Side-chain replacements in a nanobody against a DUF4303 protein

The target was a DUF4303 domain-containing protein from a Planctomycetaceae bacterium.

Target sequence: MTIDATLTELIYDSSVRAFRHWRTANPTERVFAFALSTLDDAIYVNANVNSEESHRRRLAERNLEPDSAYGRETKWGPWEWENEYTGQVHFAPVDERLKQMYEHCADGEFGRFRTTVFDSMLQALLKLRENSIVTNNGDPTGIVMFATIYDSFDAESLHRKSAELLNAPDIISELISVIGG

Starting nanobody, numbered sequentially along the chain: QVQLVESGGGLVQAGGSLRLSCAASGRTSSIFSMGWFRQAQGKEREFVATILMLVPFEYYTNSVKGRFTISRDDATNTVYLQMNSLKPEDTAIYYCAAAEKPISLRNWKPERYDYWGQGTQVTVSS

Folding the sequences together gives this model.
């Protein structure tokens, strides 16, 4: 276990601010997914929000049927969401810490650095869940939370592990069906 | 669509400096990263530097670290490459490139970039 408590707290605090910023701008939208994502090199962390309203707008923009393969990919792939990089200004402290960790990473320790970032993202998401930060009018029910990696062979593993760790099984069946392809 | 226009190339003596500019126009809000590649005569196009558009993170190929600095001006959608302490081996056509999807360091290859400029010649004389 390679958790960095400082990084975890920074990710958590930044995520709280990002979600509240999004909610203030979108007071009536119904959030159904919240995700943290990074790159294969783990050099940043960003928050992503999907709501029923924004998902519908994205499908219409791309002329996609919701029950098609690409419609479902759009629903559960944060890189497709209208609210990708939600509140990214609040992640400056996370970015700074990650840059420092990356620049001081010794040869051969990159895998440990990556694992530390992934585990810290998961712990921050668990804390967000525990504290009921991501809600619809105070109700956290039915909101899927997960982590993923852009442009990485490891994306399926983190995506699946986080989805199973953070959510009741009955709300992730569609997400699990999209993972891996 | 996104269009990229480079400028600032030219002839310079070894040890000198140049600043390249890449102005982006069109649907620029979709760009994840912008960067520079170069191609010397008889060689394959190689990565030089990239900058992420949403986070303050820059990457450089080893041969230019400490000499080149990539930066951006969001008000003008322009990315700059400040090239100092130039060497004859820096002579190449420099291309601006942009990617819409996230790219990690392991995937900096030219095939991962969606848009390309026409290139600007940099010639460093001894």
């Amino acid at each position: 276990m390679t958790i960095d408590a400082t990084l975890t707290e920074l990710i958590y605090d930044s995520s709280v601010r990002a979600f509240r910023h999004w909610r203030t701008a979108n007071p009536t939208e119904r959030v159904f997914a919240f995700a943290l994502s990074t790159l294969d090199d783990a050099i940043y962390v960003n928050a992503n929000v999907n709501s029923e309203e924004s998902h519908r707008r994205r499908l219409a923009e791309r002329n996609l049927e919701p029950d098609s393969a690409y419609g479902r990919e759009t629903k559960w792939g944060p890189w497709e969401w209208e609210n990708e990089y939600t509140g990214q200004v609040h992640f400056a402290p996370v970015d700074e810490r990650l840059k420092q960790m990356y620049e001081h990473c010794a040869d051969g320790e990159f895998g440990r650095f990556r694992t530390t970032v992934f585990d810290s993202m998961l712990q921050a998401l668990l804390k967000l869940r525990e504290n009921s930060i991501v809600t619809n009018n105070g109700d956290p029910t039915g909101i899927v939370m997960f982590a993923t990696i852009y442009d990485s062979f490891d994306a399926e593993s983190l995506h699946r592990k986080s989805a199973e760790l953070l959510n009741a099984p009955d709300i992730i069946s569609e997400l699990i069906s999209v993972i891996g392809g | 669509q996104v269009q990229l226009v480079e400028s600032g190339g030219g002839l310079v003596q070894a040890g000198g400096s140049l600043r390249l500019s890449c102005a982006a126009s069109g649907r620029t809000s979709s760009i994840f990263s912008m960067g520079w590649f170069r191609q010397a005569q008889g060689k394959e196009r190689e990565f030089v530097a990239t900058i992420l558009m949403l986070v303050p993170f820059e990457y450089y190929t080893n041969s230019v670290k400490g000499r080149f600095t990539i930066s951006r001006d969001d008000a003008t959608n322009t990315v700059y490459l400040q090239m100092n302490s130039l060497k004859p081996e820096d002579t190449a056509i420099y291309y601006c490139a942009a990617a819409e999807k996230p790219i990690s360091l392991r995937n900096w290859k030219p095939e991962r970039y969606d848009y390309w400029g026409q290139g600007t010649q940099v010639t460093v004389s001894s």

All structures and effects on binding described here were computed from a model's assessment of the interface, and none was measured.

The first candidate changed F to N at position 32, in the nanobody's CDR1. The starting design had no reliable placement on the target, so F32 had no assignable contacts. The ranking stayed about level. The asparagine version could not be placed reliably either, and the starting sequence remained the working design.

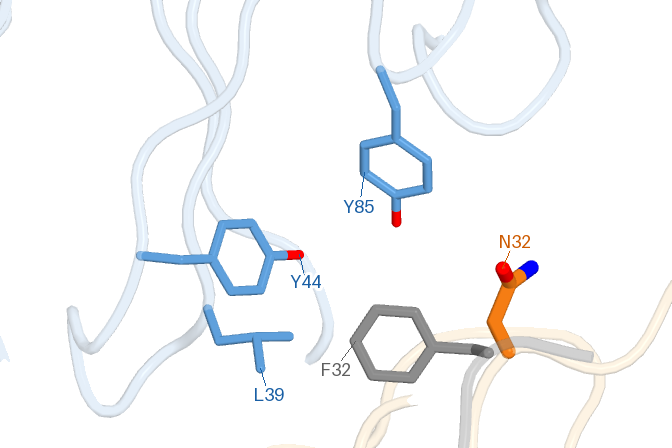
F to N at position 32, with the old side chain in gray, the new one in orange, and target L39, Y44 and Y85 in blue. The close-ups each come from a single predicted structure, whose polar contacts are dashed; the description keeps to bonds found in a majority of the models.

Next came V to R at position 55 in CDR2, where the valine likewise had no known partners. This was a predicted gain and became the working design. The nanobody now had a defined pose, in which R55 formed a salt bridge with target D95, hydrogen bonded to target N46 and the backbone of V45, and lay against target Q88. Arginine can donate several hydrogen bonds while pairing with an acid, which probably let it anchor the loop in this polar site.

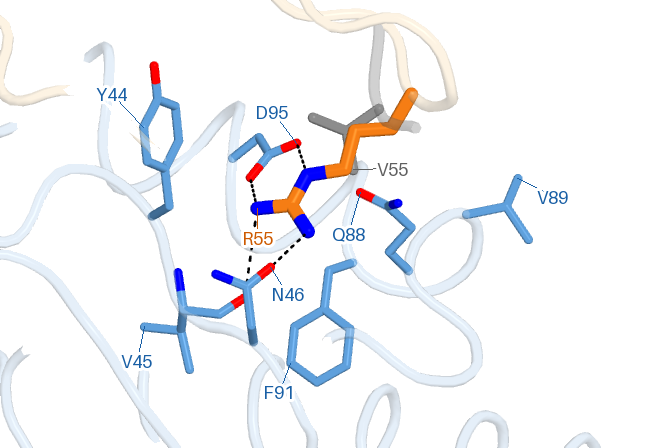
V to R at position 55, with target residues including V45, N46, Q88 and D95.

Next door, L to I at position 54 altered a residue that rested on target Q88. The candidate ranked lower and was set aside. I54 sat against target Y44 and Y85 instead, while binder F32, R55 and P56 lost contact with target Y85, Q88 and A92, respectively. Isoleucine branches closer to the backbone than leucine and may have changed how the loop was seated.

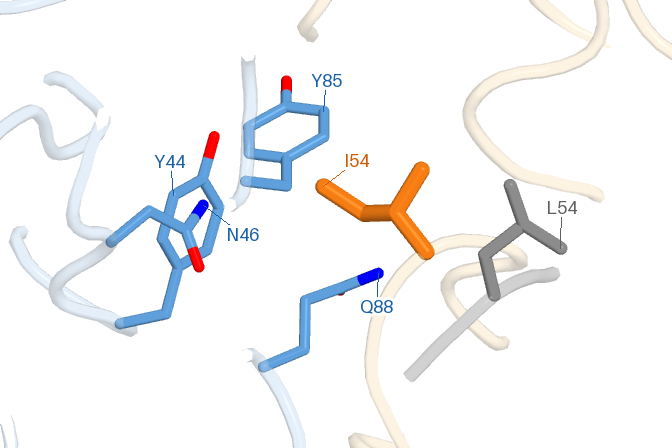
L to I at position 54, with target Y44, N46, Y85 and Q88.

R to M at position 55 replaced the arginine that engaged target V45, N46, Q88 and D95. A large predicted loss followed, and the nanobody no longer had a dependable pose. Methionine is long but has neither a charge nor a side-chain hydrogen bond donor. Together with the original valine, it suggested that this site needed arginine's polar end.

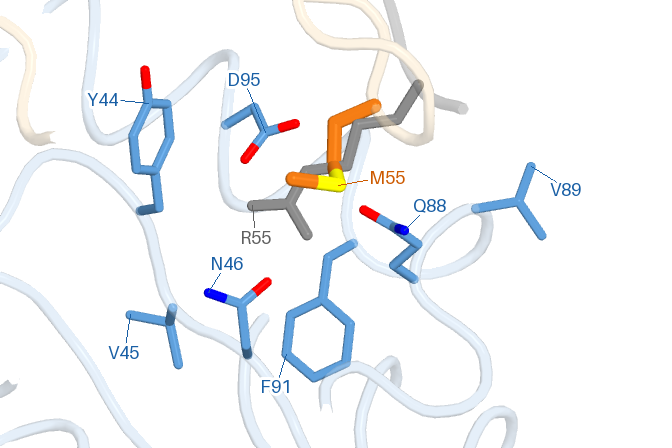
R to M at position 55, with target residues including V45, N46 and D95.

In CDR3, P to K at position 102 replaced a proline nestled among target L39, Y44, Y85 and Y150. It ranked lower than the working design. The lysine made a salt bridge with target E84 and kept Y85 and Y150, but gave up L39 and Y44. Binder F57 also left target Y44, and the backbone of binder E58 lost its hydrogen bond to target K99. The new charge pair apparently did not cover those costs.

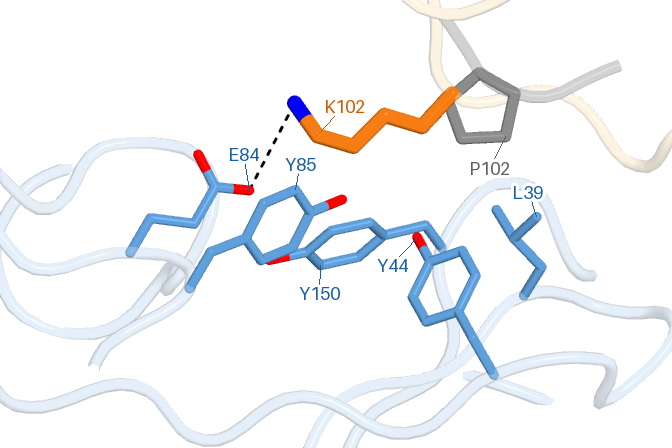
P to K at position 102, with target L39, Y44, E84, Y85 and Y150.

One candidate then combined L to I at position 54, K to R at position 101, P to K at position 102 and Y to I at position 113. Beforehand, L54 touched target Q88, and K101 bonded to target E84 and the backbone of W79. P102 lay among target L39, Y44, Y85 and Y150, while Y113 had no consistent partner. The result was a large predicted gain, and all four replacements entered the working design.

The pose shifted. I54 met target Y44 and Y85, and K102 paired with target E84 while lying against Y85 and Y150. Neither R101 nor I113 held a lasting contact, but binder F32, L52 and R55 picked up target L39, I43 and Y44, respectively. Two of these replacements had ranked lower alone, so context mattered. Perhaps K102 was more useful once residue 101 no longer claimed target E84, though no single replacement could be credited.

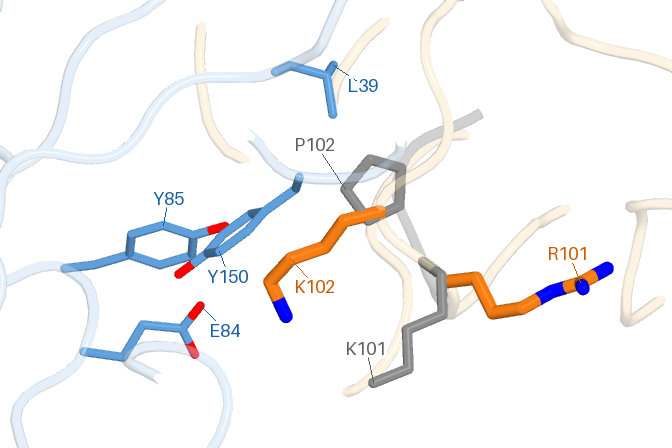
P to K at position 102 and K to R at position 101, with target L39, E84, Y85 and Y150.

On that background, Y to E at position 59 replaced a CDR2 tyrosine that only grazed target Y102. The prediction was essentially unchanged, and the tyrosine stayed. E59 hydrogen bonded to target Y102, but binder F57 traded that ring for target L98, and binder S104 lost a hydrogen bond to target D151. These changes may have roughly cancelled.

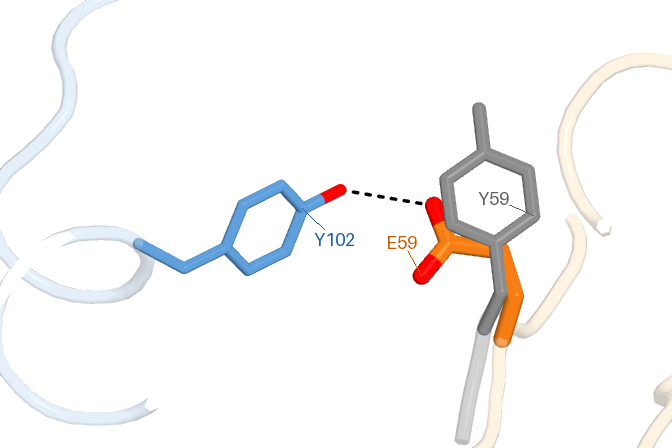
Y to E at position 59, with target Y102.

Another combination made F to Y at position 57, E to Y at position 58, Y to M at position 59 and S to T at position 104. F57 had rested on target I43 and Y102, E58 had no regular partner, and Y59 brushed target Y102. S104 had touched target L39 and hydrogen bonded to D151. This candidate ranked far lower.

Y57 kept only target I43, Y58 found no stable contact, and M59 just reached target D41. T104 still bonded to target D151 and lay against D40 and D41. Binder F32 and L52 lost target Y44 and I43, respectively, so poorer hydrophobic packing was a plausible cause, although the replacements could not be judged separately.

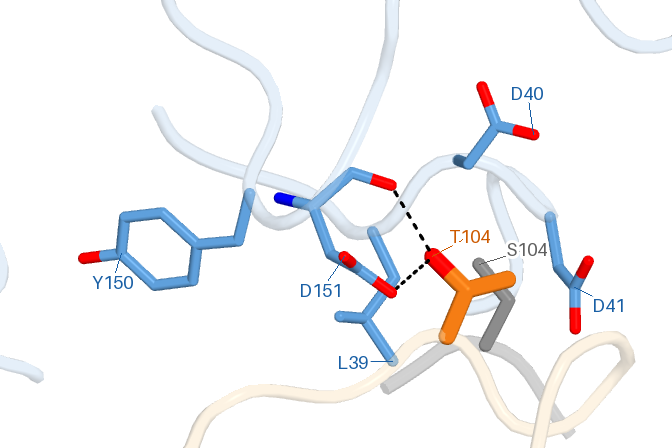
S to T at position 104, with target L39, D40, D41, Y150 and D151.

L to Y at position 105 changed a leucine that leaned on target I43 and bonded through its backbone to target D41. The model returned a predicted loss. The tyrosine kept both contacts and added packing and a hydrogen bond with target Y102. However, binder F57 lost that same target residue, and binder S104 lost a hydrogen bond to target D151. The larger ring may have made its contacts at its neighbours' expense.

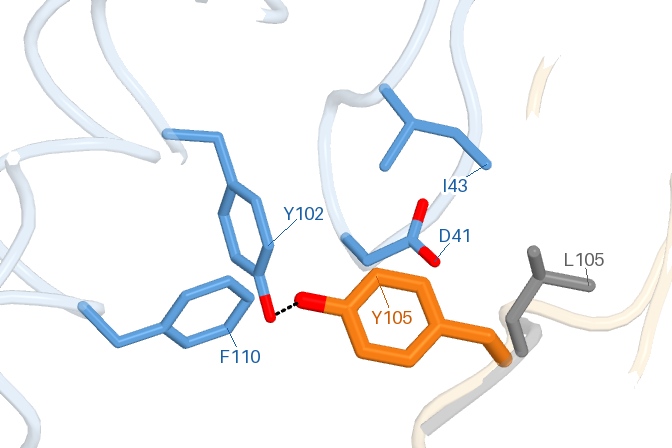
L to Y at position 105, with target D41, I43, Y102 and F110.

K to Y at position 102 replaced the binder lysine that paired with target E84 and lay along Y85 and Y150. The predicted loss was large. The new tyrosine sat against target L39, D40 and D41, hydrogen bonding to D41, and kept none of the lysine's partners. Since uncharged proline had served here in the earlier pose, leaving the two target tyrosines may have mattered as well as losing the salt bridge.

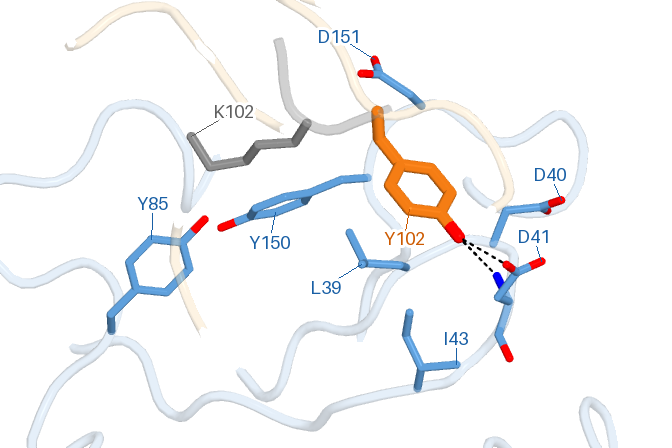
K to Y at binder position 102, with target residues including L39, D40, D41, Y85 and Y150.

Further along CDR3, R to N at position 106 changed a residue that stretched across target D41 and F110 and hydrogen bonded to target Y102. The candidate ranked lower. Asparagine made only glancing contact with D41 and F110 and lost the hydrogen bond, probably because it was too short to span the site.

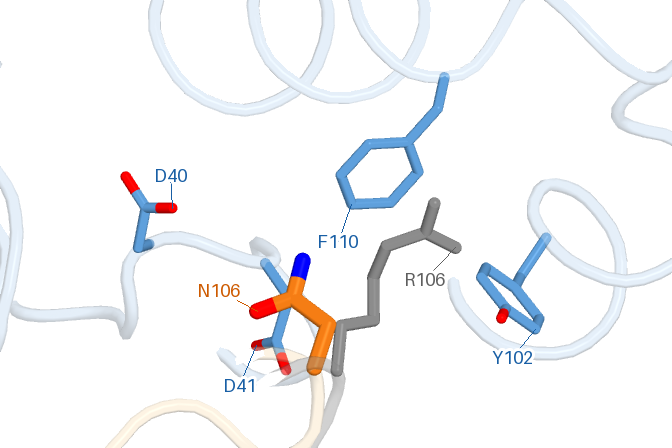
R to N at position 106, with target D40, D41, Y102 and F110.

The following candidate carried R to L at position 55, Y to G at position 59, K to S at position 102 and S to T at position 104. R55 had engaged target Y44, V45, N46, Q88 and D95, and Y59 had skimmed target Y102. K102 had met target E84, Y85 and Y150, and S104 target L39 and D151. It ranked far lower, with no trustworthy pose. Removing two salt bridges was a likely cause, in line with the methionine result at position 55, but the other replacements could have contributed.

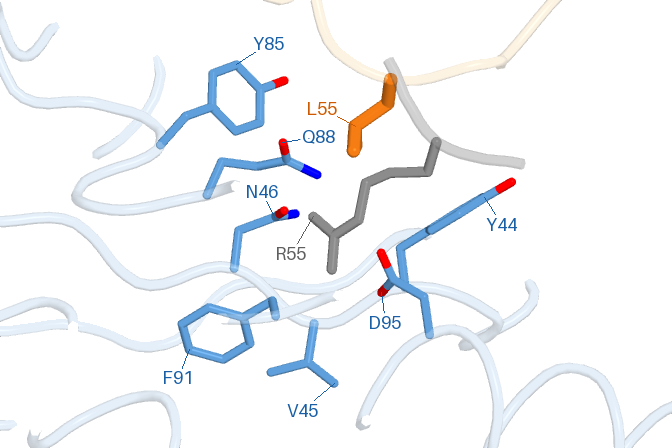
R to L at position 55, with target residues including Y44, V45, N46 and D95.

E to Q at position 58 was then tried with L to S at position 105, R to F at position 106 and R to Y at position 112. E58 had no persistent contact, L105 touched target D41 and I43, R106 reached target D41, Y102 and F110, and R112 formed a salt bridge with target D151. Together they produced a large predicted loss.

S105 kept the backbone bond to target D41 but lost I43. F106 touched the same residues as the arginine without the hydrogen bond, and neither Q58 nor Y112 engaged the target consistently. Taking two positive charges from an acidic surface while shrinking a hydrophobic side chain probably hurt, in unknown proportions.

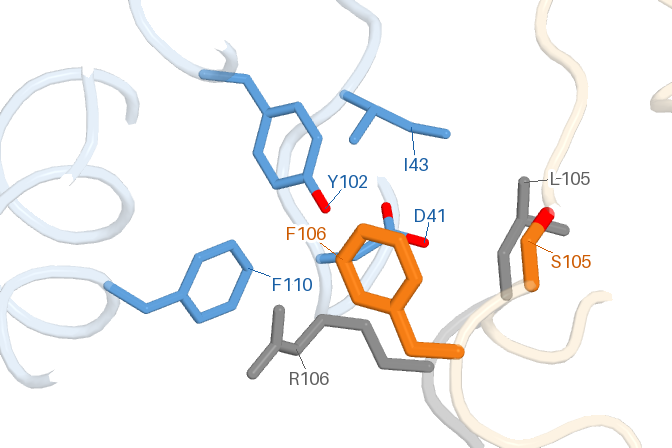
R to F at position 106 and L to S at position 105, with target D41, I43, Y102 and F110.

Back in CDR2, L to Q at position 52 replaced a leucine seated on target I43 and Y44. This fell far below the working design in the ranking. Glutamine kept only Y44, and binder I54 and F57 lost target Y44 and Y102, respectively. A polar amide probably suited this hydrophobic cluster poorly and loosened the packing around it.

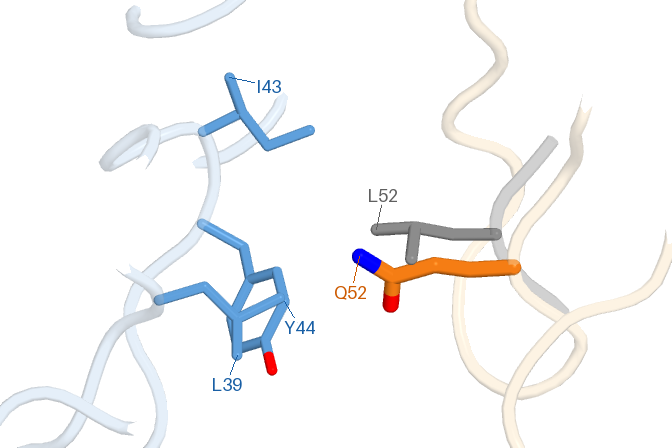
L to Q at position 52, with target L39, I43 and Y44.

F to W at position 32 changed the CDR1 ring, which by now lay against target L39 and Y44. The outcome was a predicted loss. Tryptophan kept both partners and reached target Y85, but binder I54 lost target Y44. The bulkier ring may have crowded CDR2.

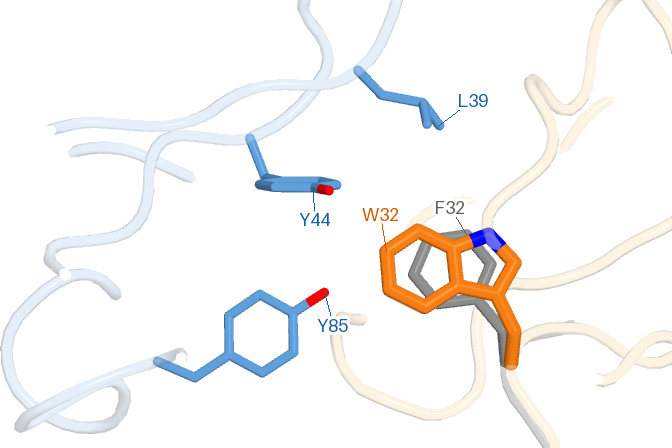
F to W at position 32, with target L39, Y44 and Y85.

F to W at position 32 appeared again, alongside L to F at position 52, S to D at position 104 and L to P at position 105. On the target, F32 had touched L39 and Y44, L52 had touched I43 and Y44, S104 had met L39 and D151, and L105 had met D41 and I43. The candidate ranked far lower and could not be positioned with confidence.

That left no contacts to explain the result. On chemical grounds, aspartate would face an acidic patch, proline lacks a backbone NH for hydrogen bonding, and two enlarged side chains might compete for room.

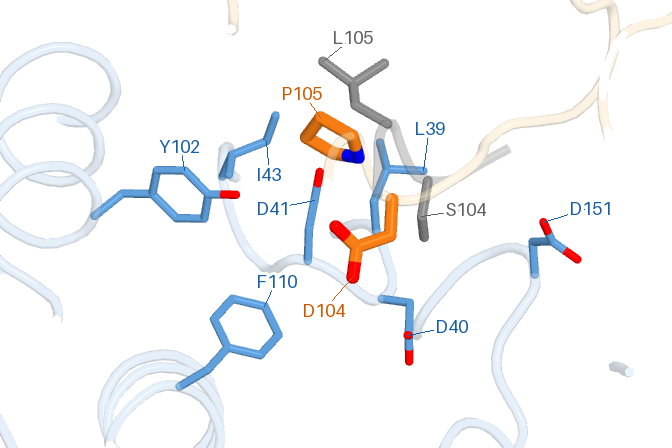
S to D at position 104 and L to P at position 105, with target residues including D40, D41, I43 and D151.

R to K at position 112 swapped the side chain that formed a salt bridge with target D151. It ranked lower. Lysine preserved the bridge, but binder S104 lost its hydrogen bonds to the same aspartate, and binder F57 left target Y102. Arginine's broader charged group may have supported a local geometry that lysine did not.

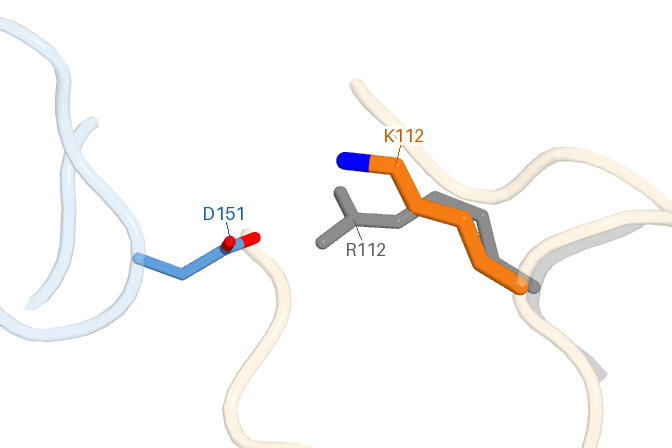
R to K at position 112, with target D151.

F to H at position 32 again replaced the ring resting on target L39 and Y44. This gave a predicted gain and was carried forward. Histidine stayed against L39 and formed a hydrogen bond with Y44. Binder S104 gained contact with target D41, although binder R55 lost target Q88 and some CDR3 contacts with target D151 disappeared. A compact polar ring seemed to fit better than phenylalanine or tryptophan. Asparagine had been tried only before there was a defined pose, so it offered no fair comparison.

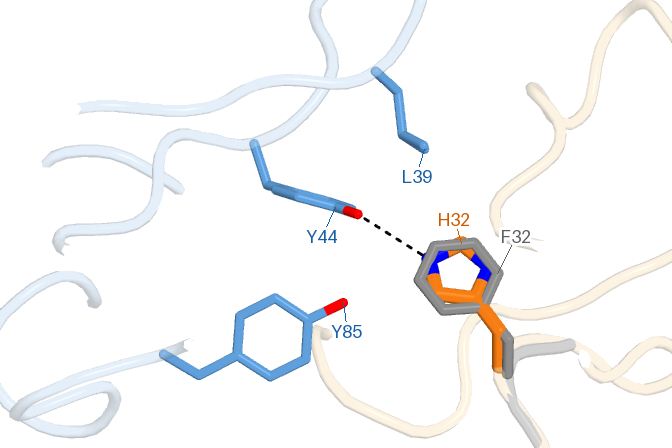
F to H at position 32, with target L39, Y44 and Y85.

That candidate was the best overall and ranked far higher than the start. It carried H32, I54, R55, R101, K102 and I113 as its replacements.

Final sequence: QVQLVESGGGLVQAGGSLRLSCAASGRTSSIHSMGWFRQAQGKEREFVATILMIRPFEYYTNSVKGRFTISRDDATNTVYLQMNSLKPEDTAIYYCAAAERKISLRNWKPERIDYWGQGTQVTVSS

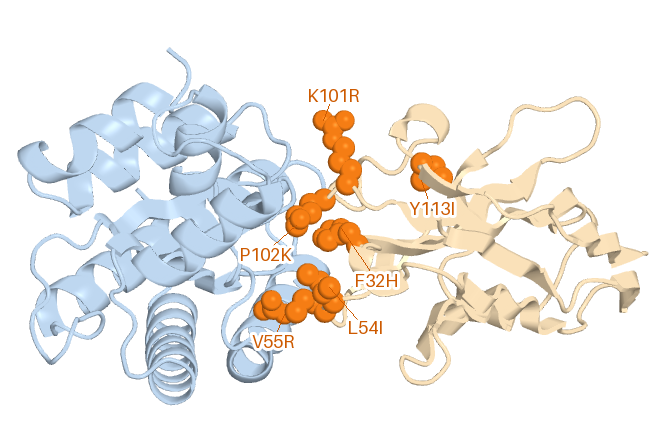
The final complex, with the target in pale blue, the nanobody in pale orange and the side chains that differ from the start as orange spheres.

For this target, the predictions favored a hydrophobic centre with positive side chains around it. The clearest requirement was arginine at binder position 55, facing target D95, N46 and the V45 backbone. Binder L52, I54, F57 and L105 covered the patch formed by target I43, Y44, Y85 and Y102, with histidine at position 32 adding a hydrogen bond to Y44. In CDR3, the preferred side chains were lysine at 102 for target E84, arginine at 106 to span target D41, Y102 and F110, and arginine at 112 for target D151. Binder I54 and K102 were favored only as part of the set that included R101 and I113.

The predictions went against nonpolar residues at binder position 55, glutamine at 52, a short side chain at 106, lysine at 112, and bulkier aromatics at 32, 102 and 105. Serine stayed at 104, though its alternatives were tested only in combinations. Extra contacts from one larger side chain often came with lost packing nearby, so the predictions favored replacements that fitted alongside their neighbours.